# Designing a minibinder against a response regulator receiver domain

The target was a bacterial response regulator receiver domain, a fold best known from two-component signaling.

Target sequence: MDMLQKPKILVVEDEIIVAVNLGQKLKKLGYELVGITSSGEEAIQKAEENHPDLVLMDINIEGNLDGIETAEVLRNRFHTPVIYLTAYADESTLDRARTFRVYRKTF

Starting minibinder, 64 residues: DEEAYEFVDEFGAKWFIWRDGDLLTVFLEKKKGSKKTEKDRDRYIDAILPAVKFVLEYLKERRQ

Here is the predicted structure of the unmutated complex.
């Protein structure tokens, strides 16, 4: 990691206590918190403005876009990696995340 | 060329990871209700931090 450049992280989380506490711990680890948002539309705007290196995405967010749709916009438009936070990960949820690329599942 | 992995970490969180060229996608399954108490929130957040570190180190290696 370059000591002159901190990784920039955007947090998309609708529970403000969780988001603030997570942001505090990320800052303690040496990362820059560029925003906390609760909707897909706001997340896209923040990514365009701040160009984060990583997005932490709660799949169940406010607004017209769900977290998977939001993450696909971030990936396609800004090439931003995403960590999805999900209460339930089944094959249909994983398949939705995969539908935007050619891939092979390896066990 | 894509690869996928899954495992459960020491906090009980399930990870689904797949790689698509230079782009890494991680699903981190959080348990419902893991945000009710300060201790539960701390455990939930602590389970996220390893995923953040993993992805950022992966990106650093790919950008060199």
């Amino acid at each position: 990691m370059d000591m002159l450049q901190k990784p920039k992280i955007l947090v998309v989380e609708d529970e403000i206590i969780v988001a603030v506490n997570l942001g505090q711990k990320l800052k303690k680890l040496g990362y820059e918190l560029v925003g906390i948002t609760s909707s897909g539309e706001e997340a896209i705007q923040k990514a365009e403005e701040n160009h984060p290196d990583l997005v932490l995405m709660d799949i169940n967010i406010e607004g017209n876009l769900d977290g998977i749709e939001t993450a696909e916009v971030l990936r396609n438009r800004f090439h931003t990696p995403v960590i999805y936070l999900t209460a339930y990960a089944d094959e249909s949820t994983l398949d939705r995340a995969r539908t935007f690329r050619v891939y092979r599942k390896t066990f | 060329d894509e690869e996928a992995y899954e495992f459960v970490d020491e906090f009980g969180a399930k990870w689904f990871i797949w790689r698509d060229g230079d782009l890494l996608t991680v699903f981190l399954e959080k348990k419902k209700g893991s945000k009710k108490t300060e201790k539960d929130r701390d455990r939930y957040i602590d389970a996220i931090l390893p995923a953040v570190k993993f992805v950022l180190e992966y990106l650093k290696e790919r950008r060199q």

The site combined an exposed β-strand with a neighboring hydrophobic groove. The binder's third strand paired with the target's backbone at Val82 and Tyr84, while its helix lay against target Val18, Leu22, Leu26, Leu54 and Ile83. Charged target residues, including Glu13, Lys25 and Asp58, lined the rim.

Nothing was measured experimentally: all structures and binding effects were computed. Each step made several changes to the reference, meaning the best binder so far, initially the starting design.

## 1. E2F/E29M/L49Q

Binder Glu2 had touched target Val102, Glu29 had met Ala89, and Leu49 had rested on Lys25 and Leu29. The changes were predicted to diminish binding. Met29 added target Leu94, but Phe2 found no lasting partner. Gln49 kept the old contacts, perhaps at the cost of placing a polar amide against a leucine.

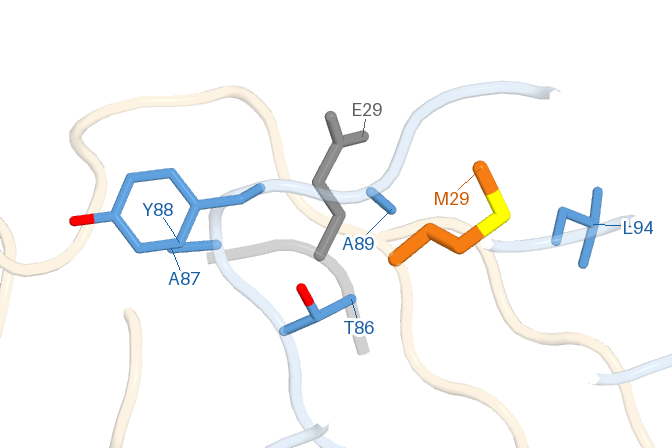
E29M near target Ala89 and Leu94, with the old side chain gray, the new one orange and target residues blue. In every panel, a dashed line is a polar contact in that particular model; the discussion ignores those that don't recur across predictions.

## 2. L24V/F27L/D46W

Binder Phe27 had packed against target Ile59, Tyr84, Leu94 and Ala97, Asp46 had paired with Lys25, and Leu24 had grazed Pro81 and Val82. This variant was inferior by the score. Leu27 reached only target Tyr84 and Thr86, and Trp46 gave up the salt bridge without replacing it. Losing either Leu94 or the charge pair could have mattered.

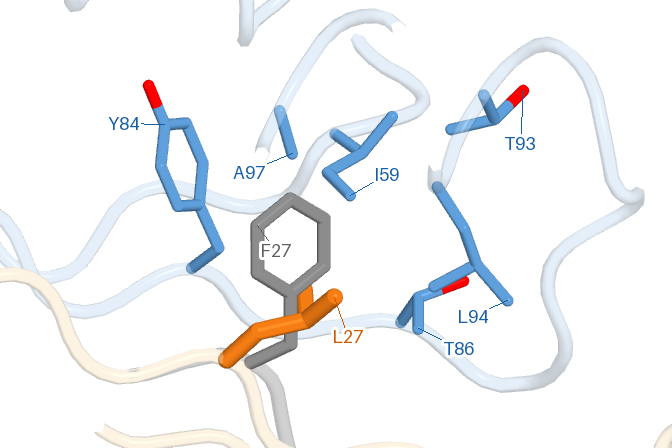
F27L among target Ile59, Tyr84, Thr86, Leu94 and Ala97.

## 3. E3S/E29L/L56I

Binder Glu3 had brushed target Arg104, Glu29 had touched Ala89, and Leu56 had sat against Pro7, Tyr31 and Leu54. Predicted binding was essentially unchanged, so the reference stayed. Ile56 preserved its packing, and Leu29 turned to target Thr86 and Leu94. Binder Arg63 lost its salt bridge to target Asp53, suggesting that this pair was dispensable.

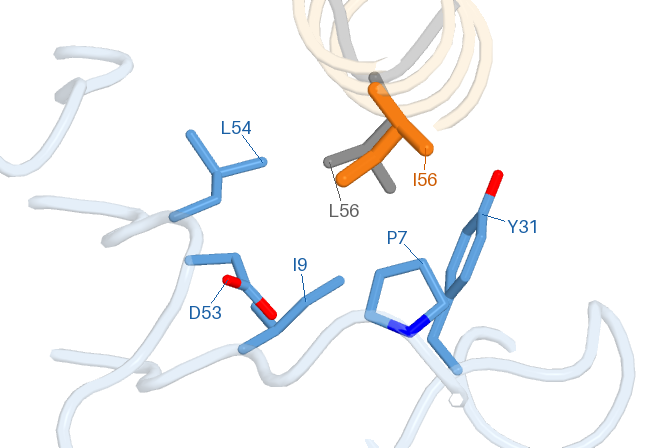
L56I beside target Pro7, Tyr31 and Leu54.

## 4. V26T/V52I/K53Q

Binder Val26 had paired with the target strand and covered Ile83, Val52 had nestled among Leu26, Tyr31, Leu54 and Leu56, and Lys53 had skimmed Tyr31. The result was a predicted loss. Thr26 and Ile52 kept the same partners, so contacts explained little. A hydroxyl against target Ile83, or extra bulk in the groove, may have been costly.

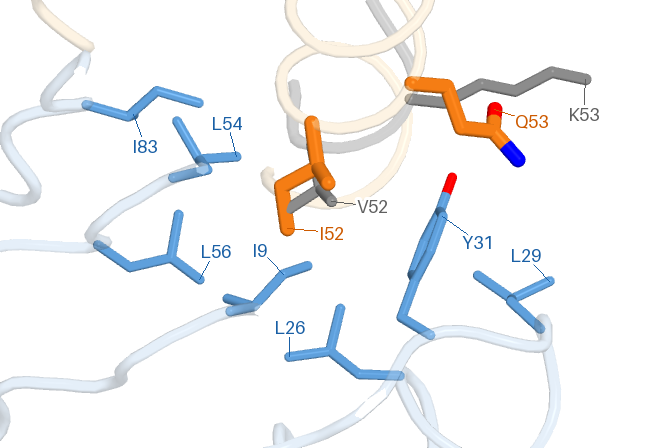
V52I and K53Q near target Leu26, Leu29, Tyr31 and Leu54.

## 5. R41E/I45E/D46A/R63Q

Binder Arg41 had lain across target Ile17 and Val18, and Ile45 across Asn21, Leu22 and Lys25. Binder Asp46 and Arg63 had formed salt bridges with target Lys25 and Asp53. The combination was computed to be unfavorable. Glu41 hydrogen-bonded to target Asn21 and Glu45 paired with Lys25, but these polar links probably could not replace the lost nonpolar packing and both original bridges.

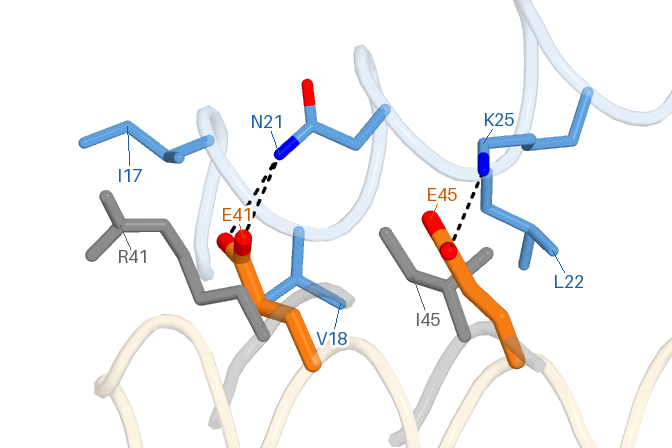
I45E and R41E facing target Ile17, Val18, Asn21, Leu22 and Lys25.

## 6. W18F/F27V/K30R

Binder Trp18 had only grazed target Arg98 and Arg101, and Lys30 had brushed Thr86 and Ala87, while Phe27 had covered the patch around Tyr84 and Leu94. These changes were predicted to boost binding, and the variant became the reference.

Phe18 settled onto target Leu94 and Arg98, Val27 retained Tyr84 and Leu94, and Arg30 made a backbone hydrogen bond with Thr86. The smaller side chains may have let the binder's sheet sit closer and extend the strand pairing, though no change was tested alone.

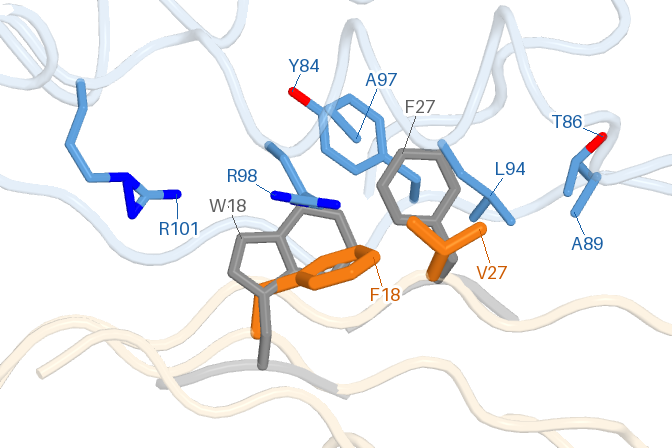
F27V and W18F around target Tyr84, Leu94 and Arg98.

## 7. E2K/G12K/K53R/Y58F

Binder Glu2 now had a salt bridge to target Arg98, and Lys53 touched Leu29; Gly12 and Tyr58 had no stable partners. A large predicted loss followed. Lys2 moved onto target Phe100 and the binder's first strand paired with Tyr103, but binder Phe18 and Val27 both left target Leu94. Reversing the charge near target Arg98 may have disturbed this region.

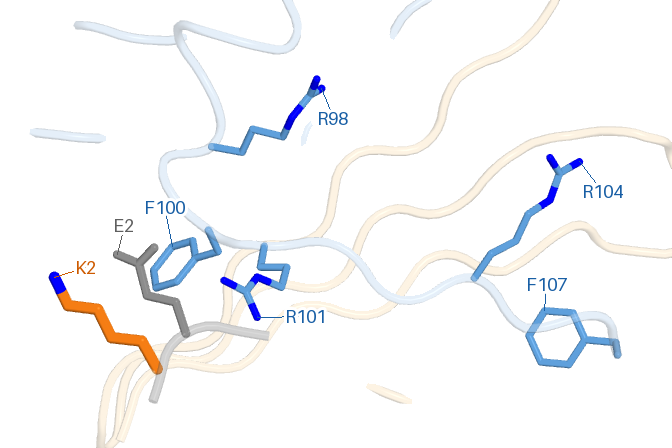
E2K near target Arg98, Phe100 and Arg101.

## 8. Y5E/L28V/T37S

Binder Leu28 had bonded through its backbone to target Tyr84 and Thr86 and packed on Leu85, whereas Tyr5 and Thr37 made no persistent contact. The variant was far inferior by the score. Val28 kept the backbone bonds but lost target Leu85, probably because it was too short. Binder Val26 also lost its bond to target Val82.

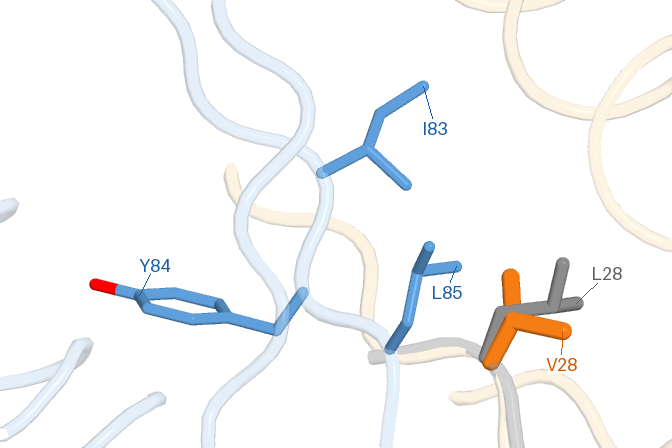
L28V beside target Ile83, Tyr84 and Leu85.

## 9. L23R/V27I/D46N

Binder Leu23 had contacted target Arg75, His79 and Pro81, Val27 had met Tyr84 and Leu94, and Asp46 had paired with Lys25. The computed effect was about neutral, and the reference stood. Arg23 nearly left the surface, Ile27 added target Ala97, and Asn46 hydrogen-bonded to Lys25. Either the differences canceled or these positions were tolerant.

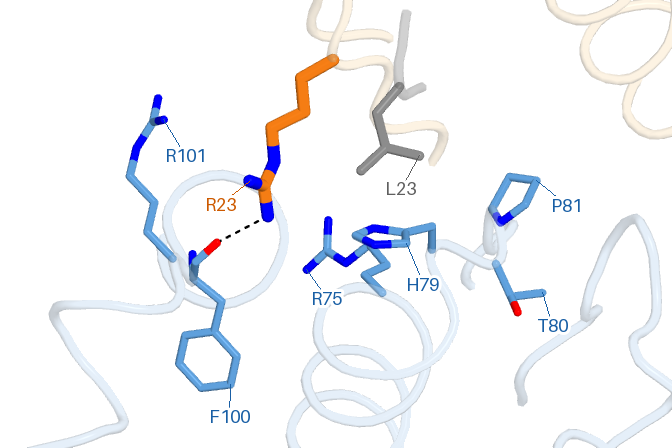
L23R near target Arg75, His79 and Pro81.

## 10. A13N/F16Y/L23K/E29Q

Binder Phe16 had covered target Ala89 and Leu94, while Glu29 had packed on Tyr88 and Ala89 and bonded to the latter's backbone. Binder Leu23 still lay by target Pro81, and Ala13 had no partner. A predicted gain made this the new reference.

Tyr16 and Gln29 kept their predecessors' contacts, while Lys23 merely grazed target Arg101. The benefit may have been indirect: binder Arg30 gained a salt bridge with target Asp58, and binder Thr25 reached target Ala97.

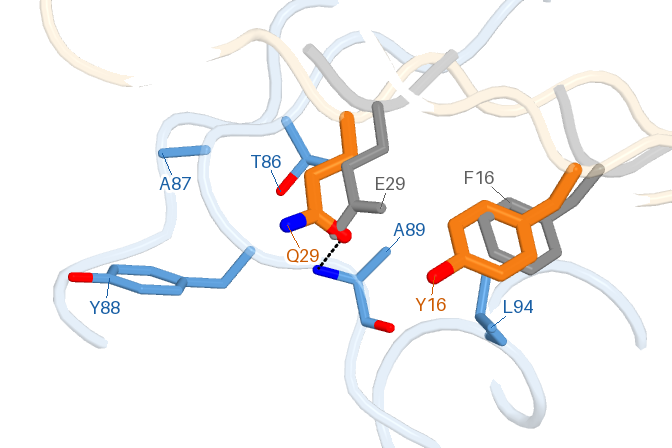
E29Q and F16Y against target Tyr88, Ala89 and Leu94.

## 11. L24N/R41A/D46E

Binder Leu24 had brushed target Arg75, Arg41 had covered Ile17 and Val18, and Asp46 had paired with Lys25. The changes were predicted to diminish binding sharply. The binder shifted, with Asn24 meeting target Pro81 and Phe18 leaving Leu94. Glu46 kept the salt bridge, so likelier causes were the lost packing at Ala41 or asparagine's poor fit to a β-strand.

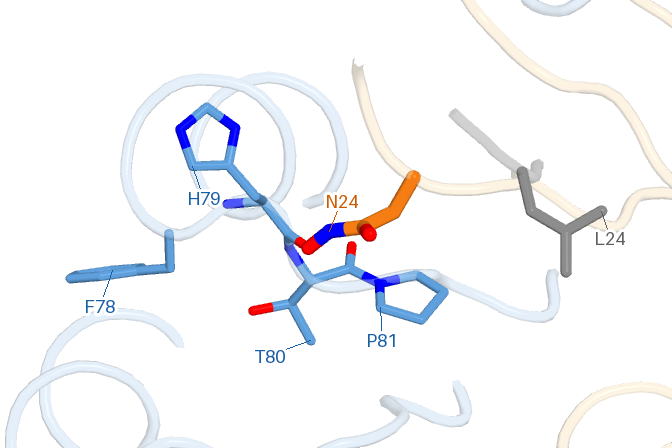
L24N near target His79 and Pro81, with the old binder laid onto the new pose.

## 12. Y16M/I48M/V52L/L56V

Binder Tyr16 had touched target Ala89 and Leu94. Along the binder helix, Ile48 had met target Leu22, Leu56 and Leu85, while Val52 and Leu56 had shared target Tyr31 and Leu54. The set was computed to be strongly unfavorable.

Met16 lost target Ala89, Met48 kept its partners, Leu52 traded target Leu26 and Leu56 for Ile9, and Val56 retained only Pro7. All the replacements were nonpolar, which suggested that shape mattered as well as hydrophobicity.

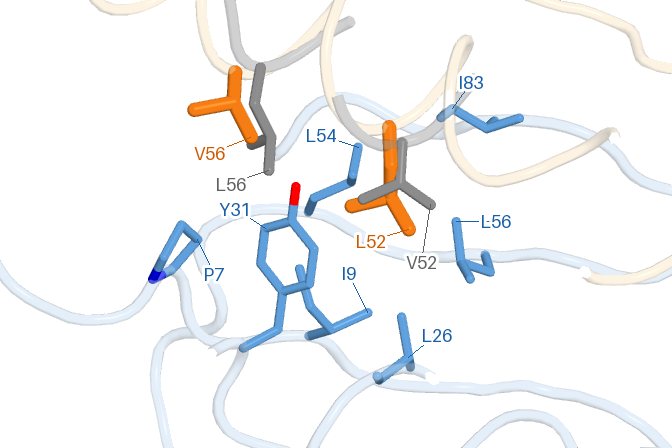
V52L and L56V among target Pro7, Ile9, Leu26, Tyr31 and Leu54.

## 13. Y5E/L24V/K53R

Binder Tyr5 had no steady partner, and Leu24 and Lys53 had only skimmed target Arg75 and Tyr31. This variant was superior by the score and became the reference.

The new side chains made little contact themselves, but binder Phe18 gained target Ala97 and Phe100, and binder Glu2 packed against target Arg98. Valine's preference for strands may have helped seat the sheet. Each change had appeared in an earlier predicted loss, showing how little a combined result says about its parts.

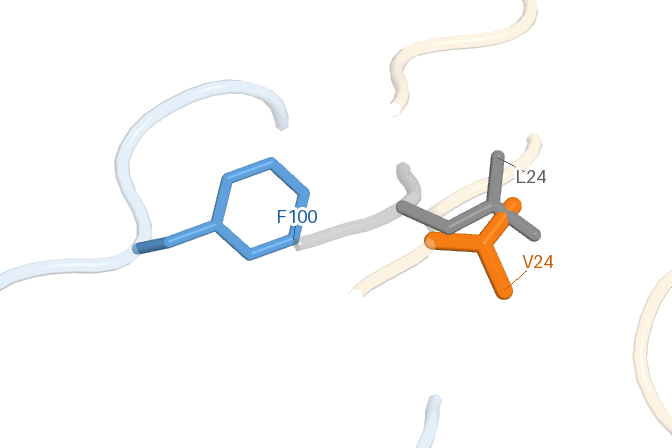
L24V next to target Phe100.

## 14. E2V/V27A/Q29E/Y44R

Binder Glu2 had paired with target Arg98, Val27 had packed on Tyr84 and Leu94, Gln29 on Tyr88 and Ala89, and Tyr44 on Val18. Predicted binding was greatly diminished. The binder moved, Val2 met target Val102, Ala27 kept only glancing contacts, and Glu29 and Arg44 disengaged. Since earlier references had carried Glu29, the other changes seemed likelier causes.

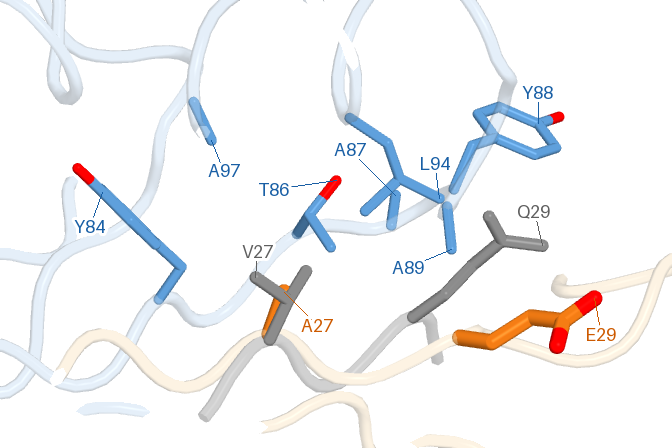
V27A and Q29E near target Tyr84, Tyr88, Ala89 and Leu94.

## 15. F18W/K35G/Y44F

Binder Phe18 had lain against target Leu94, Ala97, Arg98 and Phe100. Binder Lys35 had bridged target Glu13 and Asp58, and Tyr44 had touched Val18. The outcome was a large predicted loss. Trp18 held only target Arg98, Phe44 switched to Leu85, and Gly35 lost every contact. The indole probably fitted the patch poorly, while glycine offered the acidic cluster no charge.

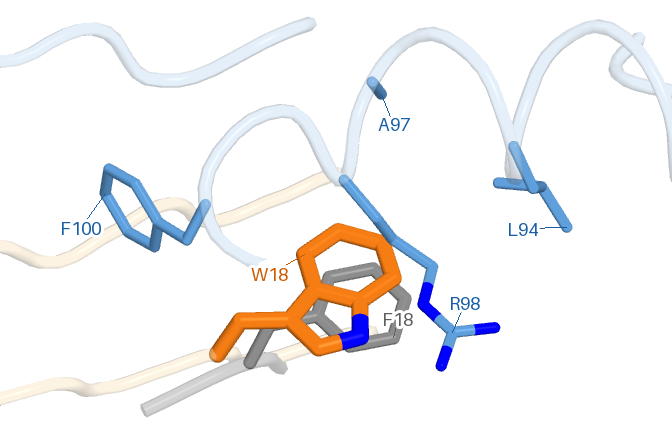
F18W beside target Leu94, Ala97, Arg98 and Phe100.

## 16. Y16H/F18V/K35G/Y58F

Binder Tyr16 and Phe18 had flanked target Leu94, Lys35 had engaged the acidic cluster, and Tyr58 had no partner. These changes were also computed to be highly unfavorable. His16 just grazed target Leu94, and Val18 and Gly35 made no lasting contact. Valine was probably too short at position 18, although the missing lysine again prevented a clean attribution.

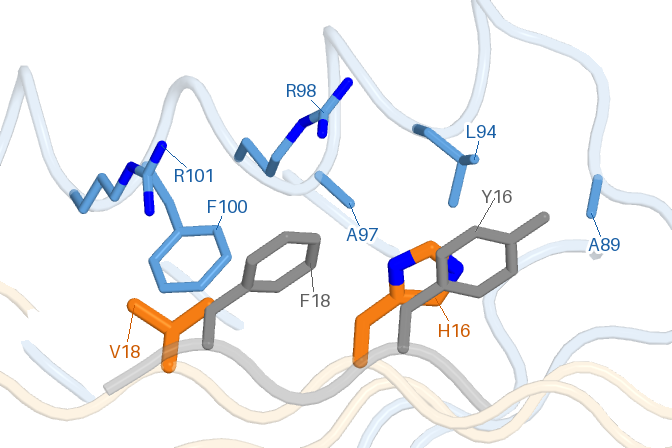
F18V and Y16H near target Ala89, Leu94, Arg98 and Phe100.

## 17. E2D/Y44F/I48L

Binder Glu2 had paired with target Arg98, Tyr44 had touched Val18, and Ile48 had packed on Leu22 and Leu85. By the score, the variant was far inferior. The shorter Asp2 lost the salt bridge. Phe44 and Leu48 both contacted target Leu85, while binder Leu28 lost it, so these conservative changes may have crowded out a useful contact.

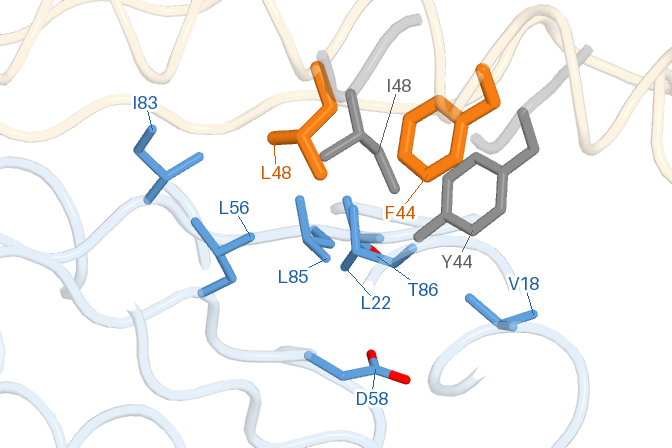
I48L and Y44F around target Val18, Leu22, Leu56 and Leu85.

## 18. D20Y/K35V/I45S

Binder Asp20 had touched target Phe100, Lys35 had bridged Glu13 and Asp58, and Ile45 had spanned Val18, Asn21, Leu22 and Lys25. The changes were predicted to diminish binding. Tyr20 disengaged and Val35 kept only target Val18. Ser45 hydrogen-bonded to target Asn21 and the Leu22 backbone, apparently too little to offset the lost salt bridges and packing.

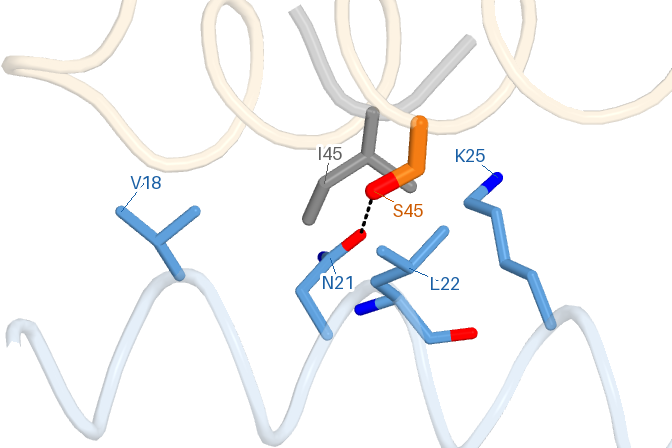
I45S facing target Val18, Asn21, Leu22 and Lys25.

## The best design

The step 13 design was best overall, far superior to the start by the score, with a confidently predicted interface. It carried Y5E/A13N/F16Y/W18F/L23K/L24V/F27V/E29Q/K30R/K53R.

Final sequence: DEEAEEFVDEFGNKWYIFRDGDKVTVVLQRKKGSKKTEKDRDRYIDAILPAVRFVLEYLKERRQ

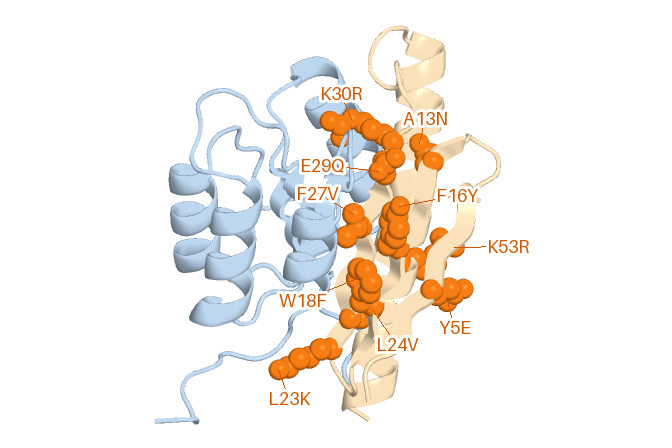
The final complex, with the target pale blue, the binder pale orange and side chains that differ from the start as orange spheres.

## What the predictions favored

The predictions favored a binder strand paired with the target's backbone at Tyr84 and Thr86, with Leu28 long enough to reach target Leu85. The patch around target Leu94 suited binder Tyr16, Phe18 and a β-branched residue at 27, valine or isoleucine.

The target's groove suited closely fitted nonpolar side chains: binder Ile45, Ile48, Leu49, Val52 and leucine or isoleucine at 56. At the rim, the best design placed Arg30 and Lys35 by the target's acidic cluster, Glu2 by Arg98 and Asp46 by Lys25, with Arg41 and Tyr44 covering target Val18.

The predictions argued against polar residues in the groove, resizing its side chains, shortening binder Leu28 and removing Lys35 or Glu2. Because changes always came in groups, each of these preferences remained an inference.